# Editing a nanobody against an archaeal MGMT family protein

The starting design was a 113-residue nanobody (VHH) that sat against an archaeal MGMT family protein, possibly a single domain of it, using all three CDR loops and part of its framework. All structures and binding effects described here were computed, and none was measured. Numbering is sequential along each chain and follows no antibody scheme.

Target sequence: MENLALDLCSNFQRKVLEVVCRIPAGFVSTYACIAKKLSTSPRSIGRALATNPFPIIVPCHRIVKSDGSLGGYQGSAWMKKRLLESEGIKFDENDKILKRFIIGGLK

Starting nanobody: EVQLVESGGGVVQPGGSLRLSCVASRIDVSSYAMAWYRQTPGNQRDWLATINTEDYRGYADSVKGRFTVSRDNAKNTVYLQMNSLRPEDTALYYCRDFWYGYWGQGTLVTVSS

Backbone model:
Amino acid sequence: MENLALDLCSNFQRKVLEVVCRIPAGFVSTYACIAKKLSTSPRSIGRALATNPFPIIVPCHRIVKSDGSLGGYQGSAWMKKRLLESEGIKFDENDKILKRFIIGGLK
Amino acid sequence: EVQLVESGGGVVQPGGSLRLSCVASRIDVSSYAMAWYRQTPGNQRDWLATINTEDYRGYADSVKGRFTVSRDNAKNTVYLQMNSLRPEDTALYYCRDFWYGYWGQGTLVTVSS
């Protein structure tokens, strides 16, 4: 019965969650950025985050679409937006996250 | 292998200032978000500041207004300017790159009268 939490994560999912944990409050990254880092698709990243067994510990709400729209979240989209706002994230008039809050390595 | 080398730590009185440096090799500090953390004994490393590739800067509430992160691309160096230092700022200070996630050895800051 030891280490049941380790049995809940595939090796791929662990790699995704480790990268997500590097995103501090007040910033976001994108499915595309993480997908490129791990040589996979943005949809695969979305699936790994949707089944994340550590939603409080790993800040999955800090992953958004490349166009600045929110994408999915294990909670509601309203909850995702509230969490980001509490961390200082700002949205433009089209409900998109302002580009300056986005971090990732592909400039 | 990426290396990050922190320096500039030391002993300072409350209210004083220090500037920490993080010199990078085998990674270009302009290409990735760069961050500062600190760690006290028995605790996890706490995030302090990040500068992203668009030069936007974010800070933890505990240091906002007192600390400033910056970088000098020509020297491949990231800085943390720390002002109005307090005893609770005593810690090992680390820089970290977003992409590879490497840590340096840290530089010790001690704030005491």

CDR2 lay over the target's Phe27 and the stretch from Arg100 to Ile103, with framework Trp47 nearby against target Pro24. In CDR3, Phe98 nestled among target Val19, Arg22, Ile23, Ile103 and Gly104, while Trp99 reached Lys37, Gly105 and Leu106. CDR1 touched the target's C-terminal loop. Each design below was made from, and compared with, the best one so far, called the template.

## 1. S31F, Y32D and E54Q

In CDR1, Ser31 grazed target Gly104 and Gly105, and Tyr32 rested on Gly105. Glu54 in CDR2 had no stable partner. Introducing S31F, Y32D and E54Q into the binder sharply lowered its predicted affinity. No reliable binding pose emerged, so the contacts offered no explanation, and no single edit could be blamed.

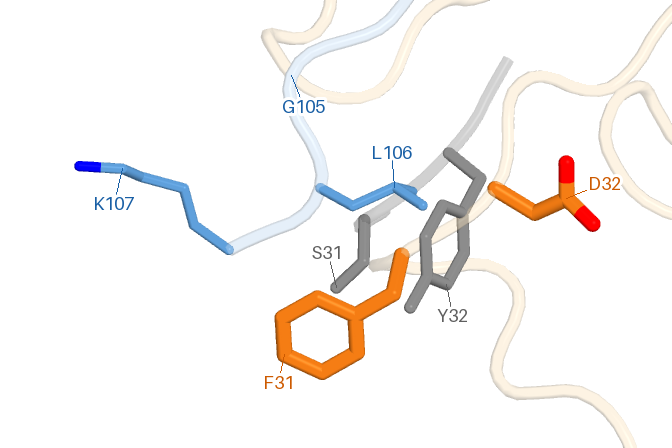
S31F and Y32D near target Gly105, Leu106 and Lys107, with old side chains gray, new ones orange and target residues blue. In every panel, a dashed line is a polar contact in that particular model; only those that persist from model to model count as bonds in the text.

## 2. S31G, Y56M and R96Y

Besides the lightly engaged Ser31, this design changed Tyr56 in CDR2, which lay against target Phe27, Arg100 and Phe101, and Arg96 in CDR3, which touched target Arg22 despite their like charges. Here is what S31G, Y56M and R96Y did to predicted affinity: they lowered it greatly. The pose became uncertain, and any benefit from removing the charge repulsion could not be separated from the other changes.

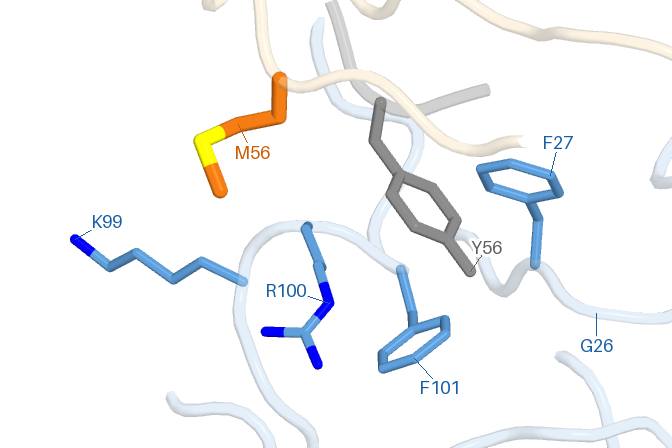
Y56M beside target Phe27, Arg100 and Phe101.

## 3. Y56R

This edit replaced only the binder's Tyr56, the ring lying against target Phe27, Arg100 and Phe101. On the matter of Y56R, predicted binding suffered badly. The complex had no dependable pose. Arginine probably lacked the broad ring face suited to two phenylalanines, and it would also have brought positive charge close to target Arg100.

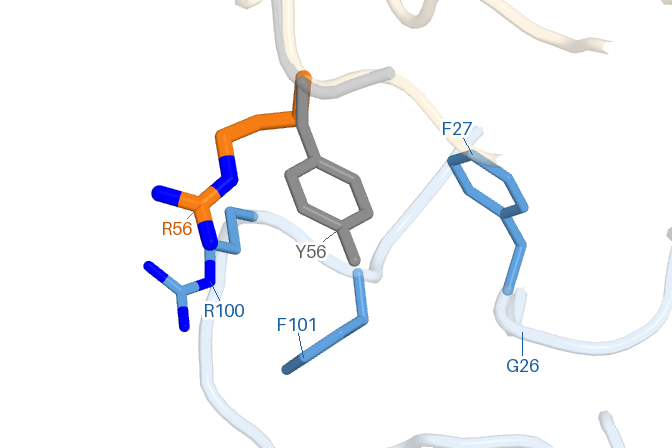
Y56R laid onto the template's pose, near target Phe27, Arg100 and Phe101.

## 4. Y56E

The same binder tyrosine, between target Phe27, Arg100 and Phe101, was given a negative charge instead. Introducing Y56E cut predicted affinity steeply, again leaving the pose unresolved. Glutamate could in principle have paired with target Arg100, but the poor showing of both charges suggested that aromatic packing mattered more here.

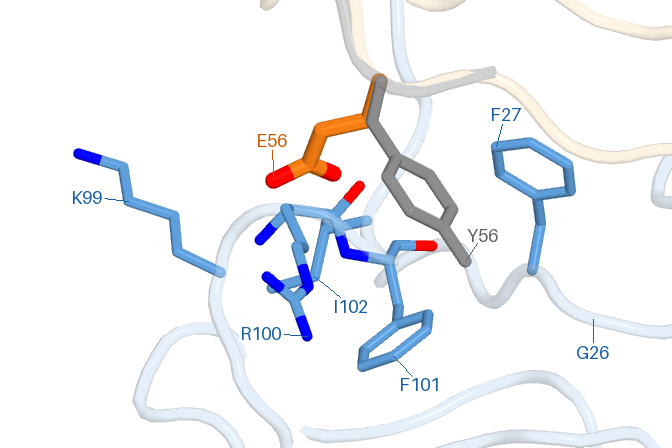
Y56E superimposed on the template's pose, with target Phe27, Arg100 and Phe101.

## 5. E54Y, F98W and G101D

The binder's Glu54 had no regular contact, Phe98 occupied the patch around target Val19, Ile23 and Ile103, and Gly101 in CDR3 only brushed target Arg22. What E54Y, F98W and G101D did to this binder was raise its predicted affinity, and the design became the template.

Tyr54 now lay against target Lys99 and Arg100, Trp98 kept the phenylalanine's contacts, and Asp101 formed a salt bridge with target Arg22. The binder's Trp99 picked up target Lys36 but lost Gly105 and its backbone hydrogen bond to Arg22. Added ring surface and the charge pair were both plausible contributors, though this design could not divide the credit.

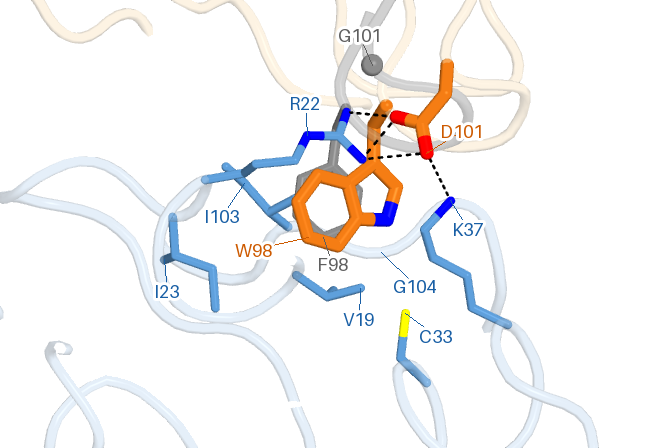
F98W and G101D among target Val19, Arg22, Ile23, Lys37 and Ile103.

## 6. G58D

Gly58 in CDR2 made only glancing contact with target Phe27. With G58D, predicted binding suffered heavily, and no trustworthy pose was found. A side chain may have crowded this spot, and a carboxylate would have been a poor neighbor for the target's nonpolar ring.

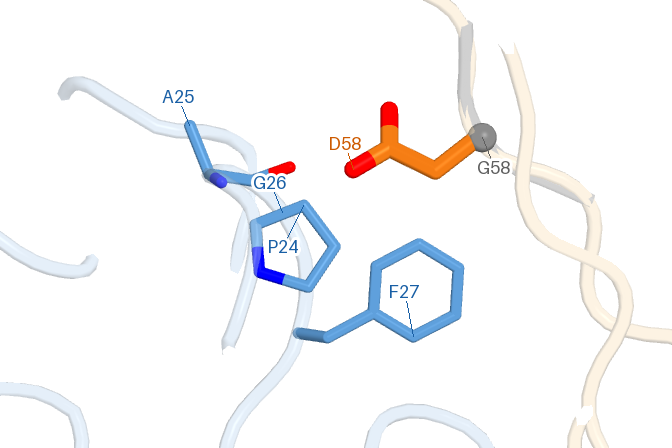
G58D laid onto the template's pose, near target Pro24, Gly26 and Phe27.

## 7. Y32I, Y54T and G58Y

In the current template, Tyr32 had no lasting contact, Tyr54 leaned on target Lys99 and Arg100, and Gly58 skimmed target Phe27. Introducing Y32I, Y54T and G58Y greatly lowered predicted affinity. Without a credible pose the cause stayed open, although losing the ring at binder position 54 and adding bulk at 58 were both candidates.

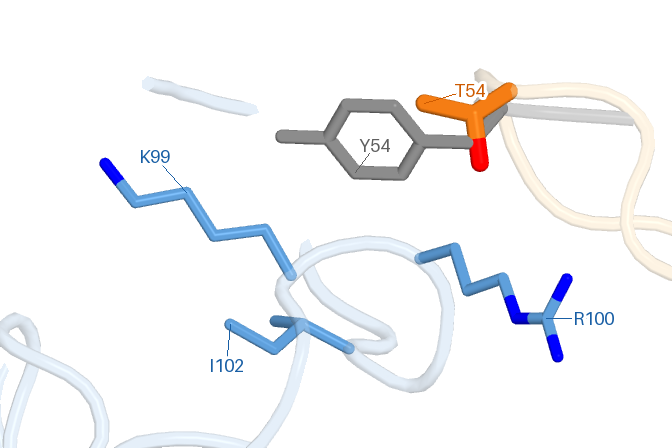
Y54T placed on the template's pose, beside target Lys99, Arg100 and Ile102.

## 8. A33Y

The methyl group of Ala33 in CDR1 sat against target Ile103. Here is what A33Y did: it lowered predicted affinity by a wide margin. The binder no longer settled into a clear pose, probably because a space that suited alanine could not take a tyrosine ring.

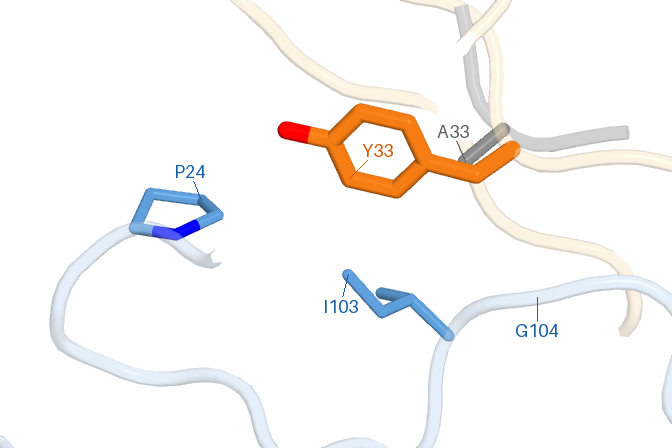
A33Y next to target Pro24, Ile103 and Gly104.

## 9. T50S

Thr50 in CDR2 rested on target Phe27, and this edit removed one methyl group from it. On the matter of T50S, predicted binding suffered severely. Ser50 still touched Phe27, but the binder's Trp98 lost contact with target Ile103. The methyl may have supported packing across this nonpolar patch, though the visible change was small for so large an effect.

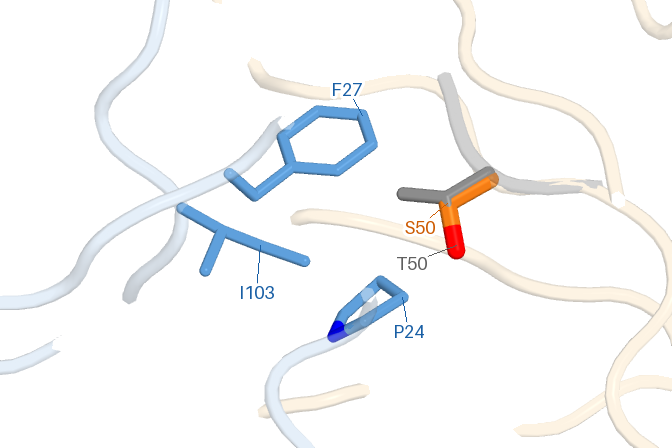
T50S with target Pro24, Phe27 and Ile103.

## 10. Y54F

The binder's Tyr54 lay along target Lys99 and Arg100. Introducing Y54F, which removed its hydroxyl, lowered predicted affinity. Phe54 kept both contacts, and binder Thr50 even gained one with target Ile103, so the contacts did not explain the decline. The more polar ring may simply have suited these charged neighbors better.

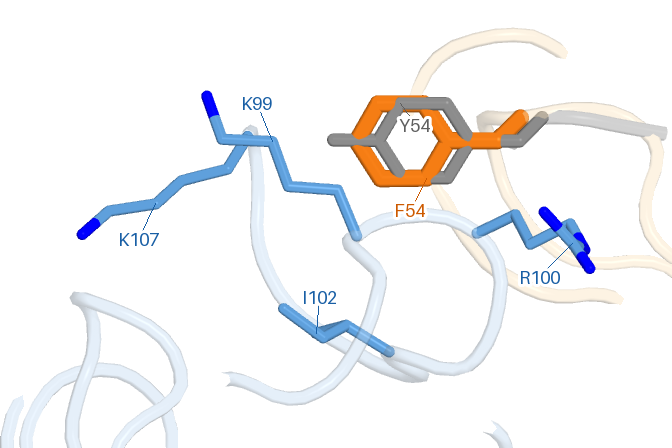
Y54F near target Lys99, Arg100 and Ile102.

## 11. S31D

Ser31 in CDR1 just reached target Gly105. What S31D did to this binder was leave its predicted affinity about the same, and the edit was not kept. Asp31 grazed target Gly105 and Lys107 without forming a salt bridge, consistent with a position at the edge of the interface.

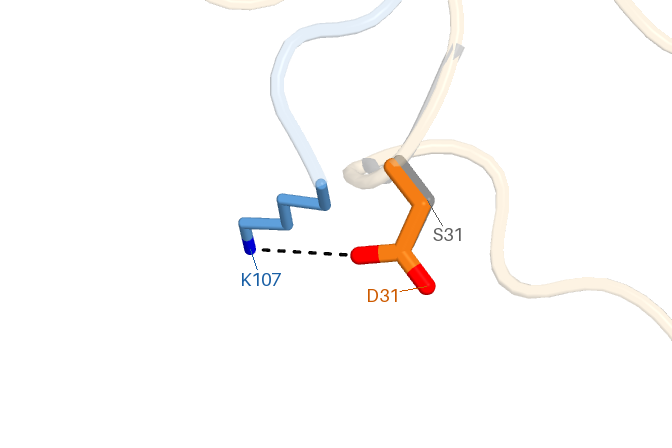
S31D beside target Lys107.

## 12. Y32E

Tyr32 in CDR1 still had no consistent partner on the target. With Y32E, predicted binding improved greatly, and this design became the template.

Glu32 lay against target Leu106. Elsewhere, binder Ser31 formed a backbone-to-backbone hydrogen bond with target Lys107, Thr53 touched that same lysine, and Trp98 hydrogen-bonded to the backbone of target Gly104. Replacing an idle ring with a long, flexible side chain seemed to let the target's tail settle against the binder. The negative charge may have suited this lysine-rich surface, but no salt bridge appeared. Aspartate and isoleucine had been tried here only alongside other edits, so neither gave a clean comparison.

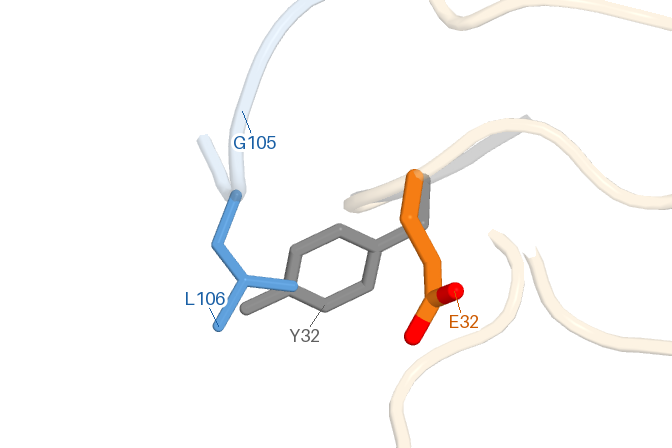
Y32E near target Gly105 and Leu106.

## 13. Y54R, Y56H and G58I

In CDR2, Tyr54 touched target Lys99 and Arg100, Tyr56 covered Phe27, Arg100 and Phe101, and Gly58 lightly met Phe27. Introducing Y54R, Y56H and G58I sharply lowered predicted affinity.

Arg54 kept only target Lys99. His56 retained the tyrosine's partners and added a hydrogen bond to Arg100, while Ile58 reached target Pro24, Gly26 and Phe27. Binder Glu32 traded target Leu106 for a salt bridge with Lys37, and Ser31 lost its bond to target Lys107. The new contacts apparently did not make up for the weaker hold on the tail, but no one edit could be singled out.

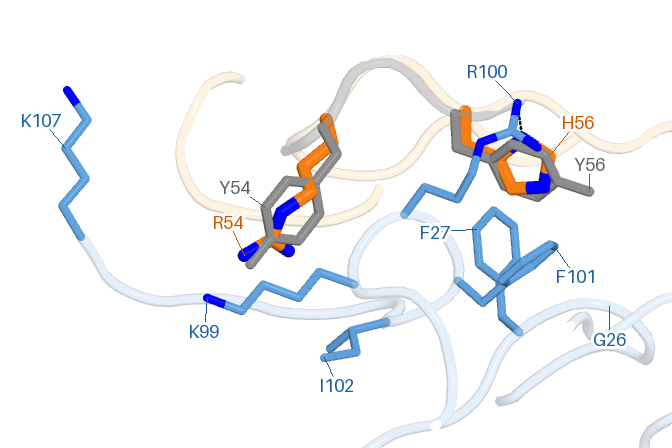
Y56H and Y54R with target Phe27, Lys99, Arg100 and Phe101.

## 14. Y100F

Tyr100 in CDR3 rested against target Leu106. Here is what Y100F did to predicted affinity: it lowered it greatly. Phe100 left Leu106 and only brushed target Arg22. The tail contacts of binder Ser31, Glu32 and Thr53 disappeared too. The hydroxyl probably helped position the ring against the tail, although no hydrogen bond from it was evident.

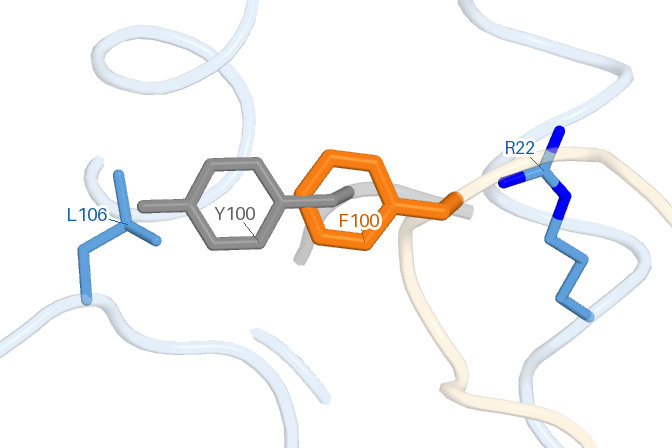
Y100F with target Arg22 and Leu106.

## 15. S31D

The binder's Ser31 now held target Lys107 through a hydrogen bond between their backbones. On the matter of S31D in this setting, predicted binding was essentially unaffected, and the template kept serine. Asp31 preserved the bond and added some packing against Lys107. A bond made by the backbone would be expected to tolerate such a modest side-chain swap.

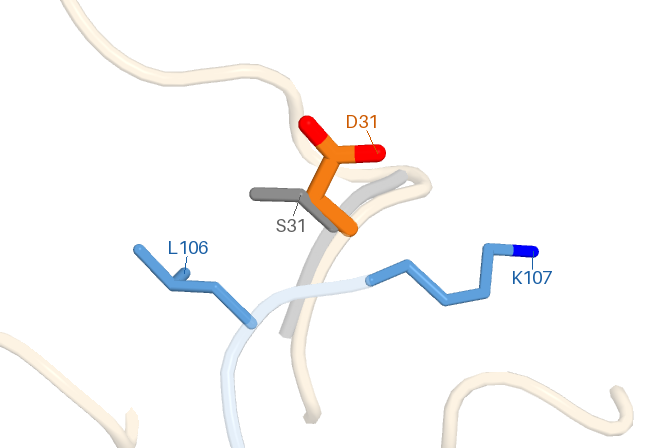
S31D near target Leu106 and Lys107.

## 16. D101T

Asp101 in CDR3 lay against target Arg22 and formed a salt bridge with it. Introducing D101T cut predicted affinity steeply. Thr101 merely grazed target Lys37, binder Trp99 gained contacts with target Val19 and Arg22, and Ser31, Glu32 and Thr53 let go of the target's tail. This single edit suggested that the charge pair anchored CDR3 in a position on which more distant contacts depended.

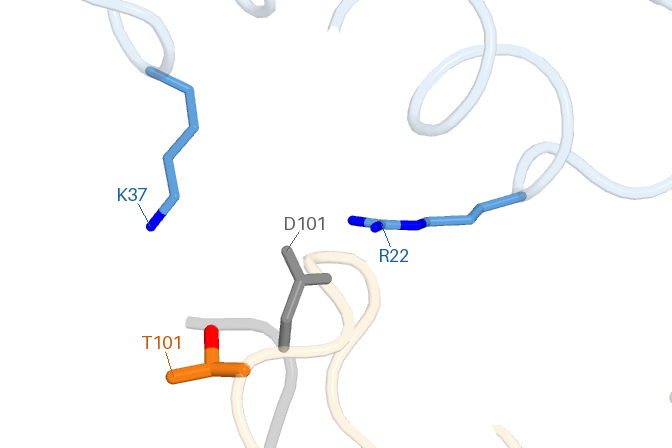
D101T with target Arg22 and Lys37.

## 17. S31G, Y56L and Y100I

The binder's Ser31 bonded to the backbone of target Lys107, Tyr56 lay on Phe27, Arg100 and Phe101, and Tyr100 touched Leu106. What S31G, Y56L and Y100I did together was lower predicted affinity by a large amount.

Leu56 kept the same partners, but Gly31 only skimmed target Lys107, and Ile100 had just a faint contact with target Arg22. Binder Glu32 exchanged target Leu106 for a salt bridge with Lys107. As in design 13, that kind of exchange accompanied a decline, hinting that packing on Leu106 mattered more, though the edits could not be separated.

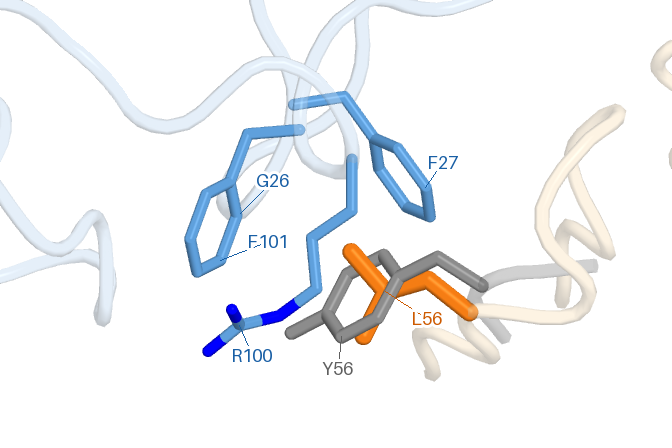
Y56L beside target Phe27, Arg100 and Phe101.

## 18. D97N

Asp97 in CDR3 made a backbone hydrogen bond to target Arg22, and this edit removed its charge while keeping its size. With D97N, predicted binding suffered badly. Asn97 had no stable contact, and binder Trp99 took up contacts with target Val19, Arg22 and Leu38. Binder Arg96 lost target Arg22, while Ser31 and Glu32 lost the tail. The carboxylate may have maintained the shape of CDR3 or offset the nearby positive charges.

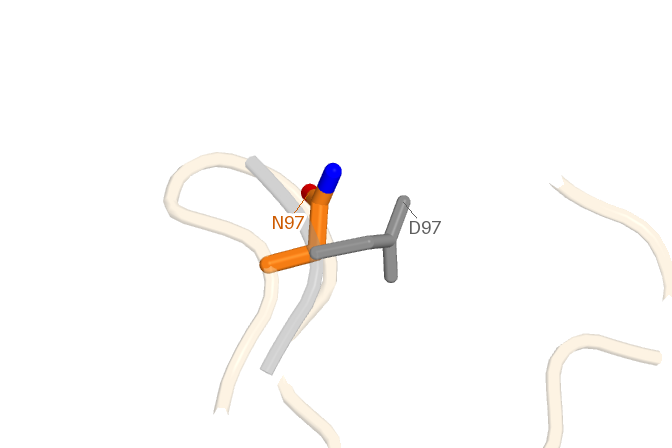
D97N, with no target residue close enough to be drawn.

## What the target wants from a binder

Design 12 was the best overall, carrying Y32E, E54Y, F98W and G101D. Its predicted binding was far stronger than that of the starting design, and its interface was modelled with confidence.

Final nanobody: EVQLVESGGGVVQPGGSLRLSCVASRIDVSSEAMAWYRQTPGNQRDWLATINTYDYRGYADSVKGRFTVSRDNAKNTVYLQMNSLRPEDTALYYCRDWWYDYWGQGTLVTVSS

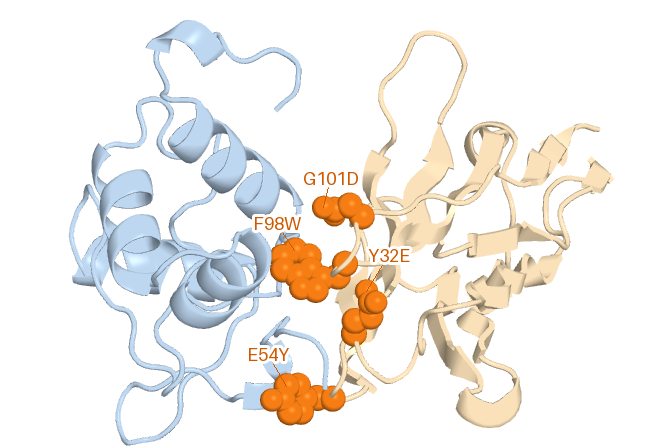
The whole final complex, with the target pale blue, the binder pale orange and side chains that differ from the start as orange spheres.

Around target Arg22, the predictions favored acidic residues at binder positions 97 and 101, the latter forming a salt bridge. Beside them, Trp98 filled the largely nonpolar patch of target Val19, Ile23, Cys33, Ile34 and Ile103, and Trp99 lay over Lys36 and Lys37. Neither tryptophan was tested on its own.

On the face formed by target Phe27 and Lys99 to Phe101, the predictions favored tyrosines at binder positions 54 and 56, threonine at 50 and glycine at 58, with a small residue at 33 against target Ile103. At the target's tail, they favored binder Glu32 and Tyr100 against Leu106, and either serine or aspartate at 31, whose backbone bonded to target Lys107.

The changes they disfavored were bulk at binder position 33, charge at 56 or 58, neutralizing 97 or 101, and trimming the methyl of Thr50 or the hydroxyls of Tyr54 and Tyr100. New contacts were no guarantee of better predicted binding, particularly when the hold on target Leu106 and Lys107 loosened at the same time.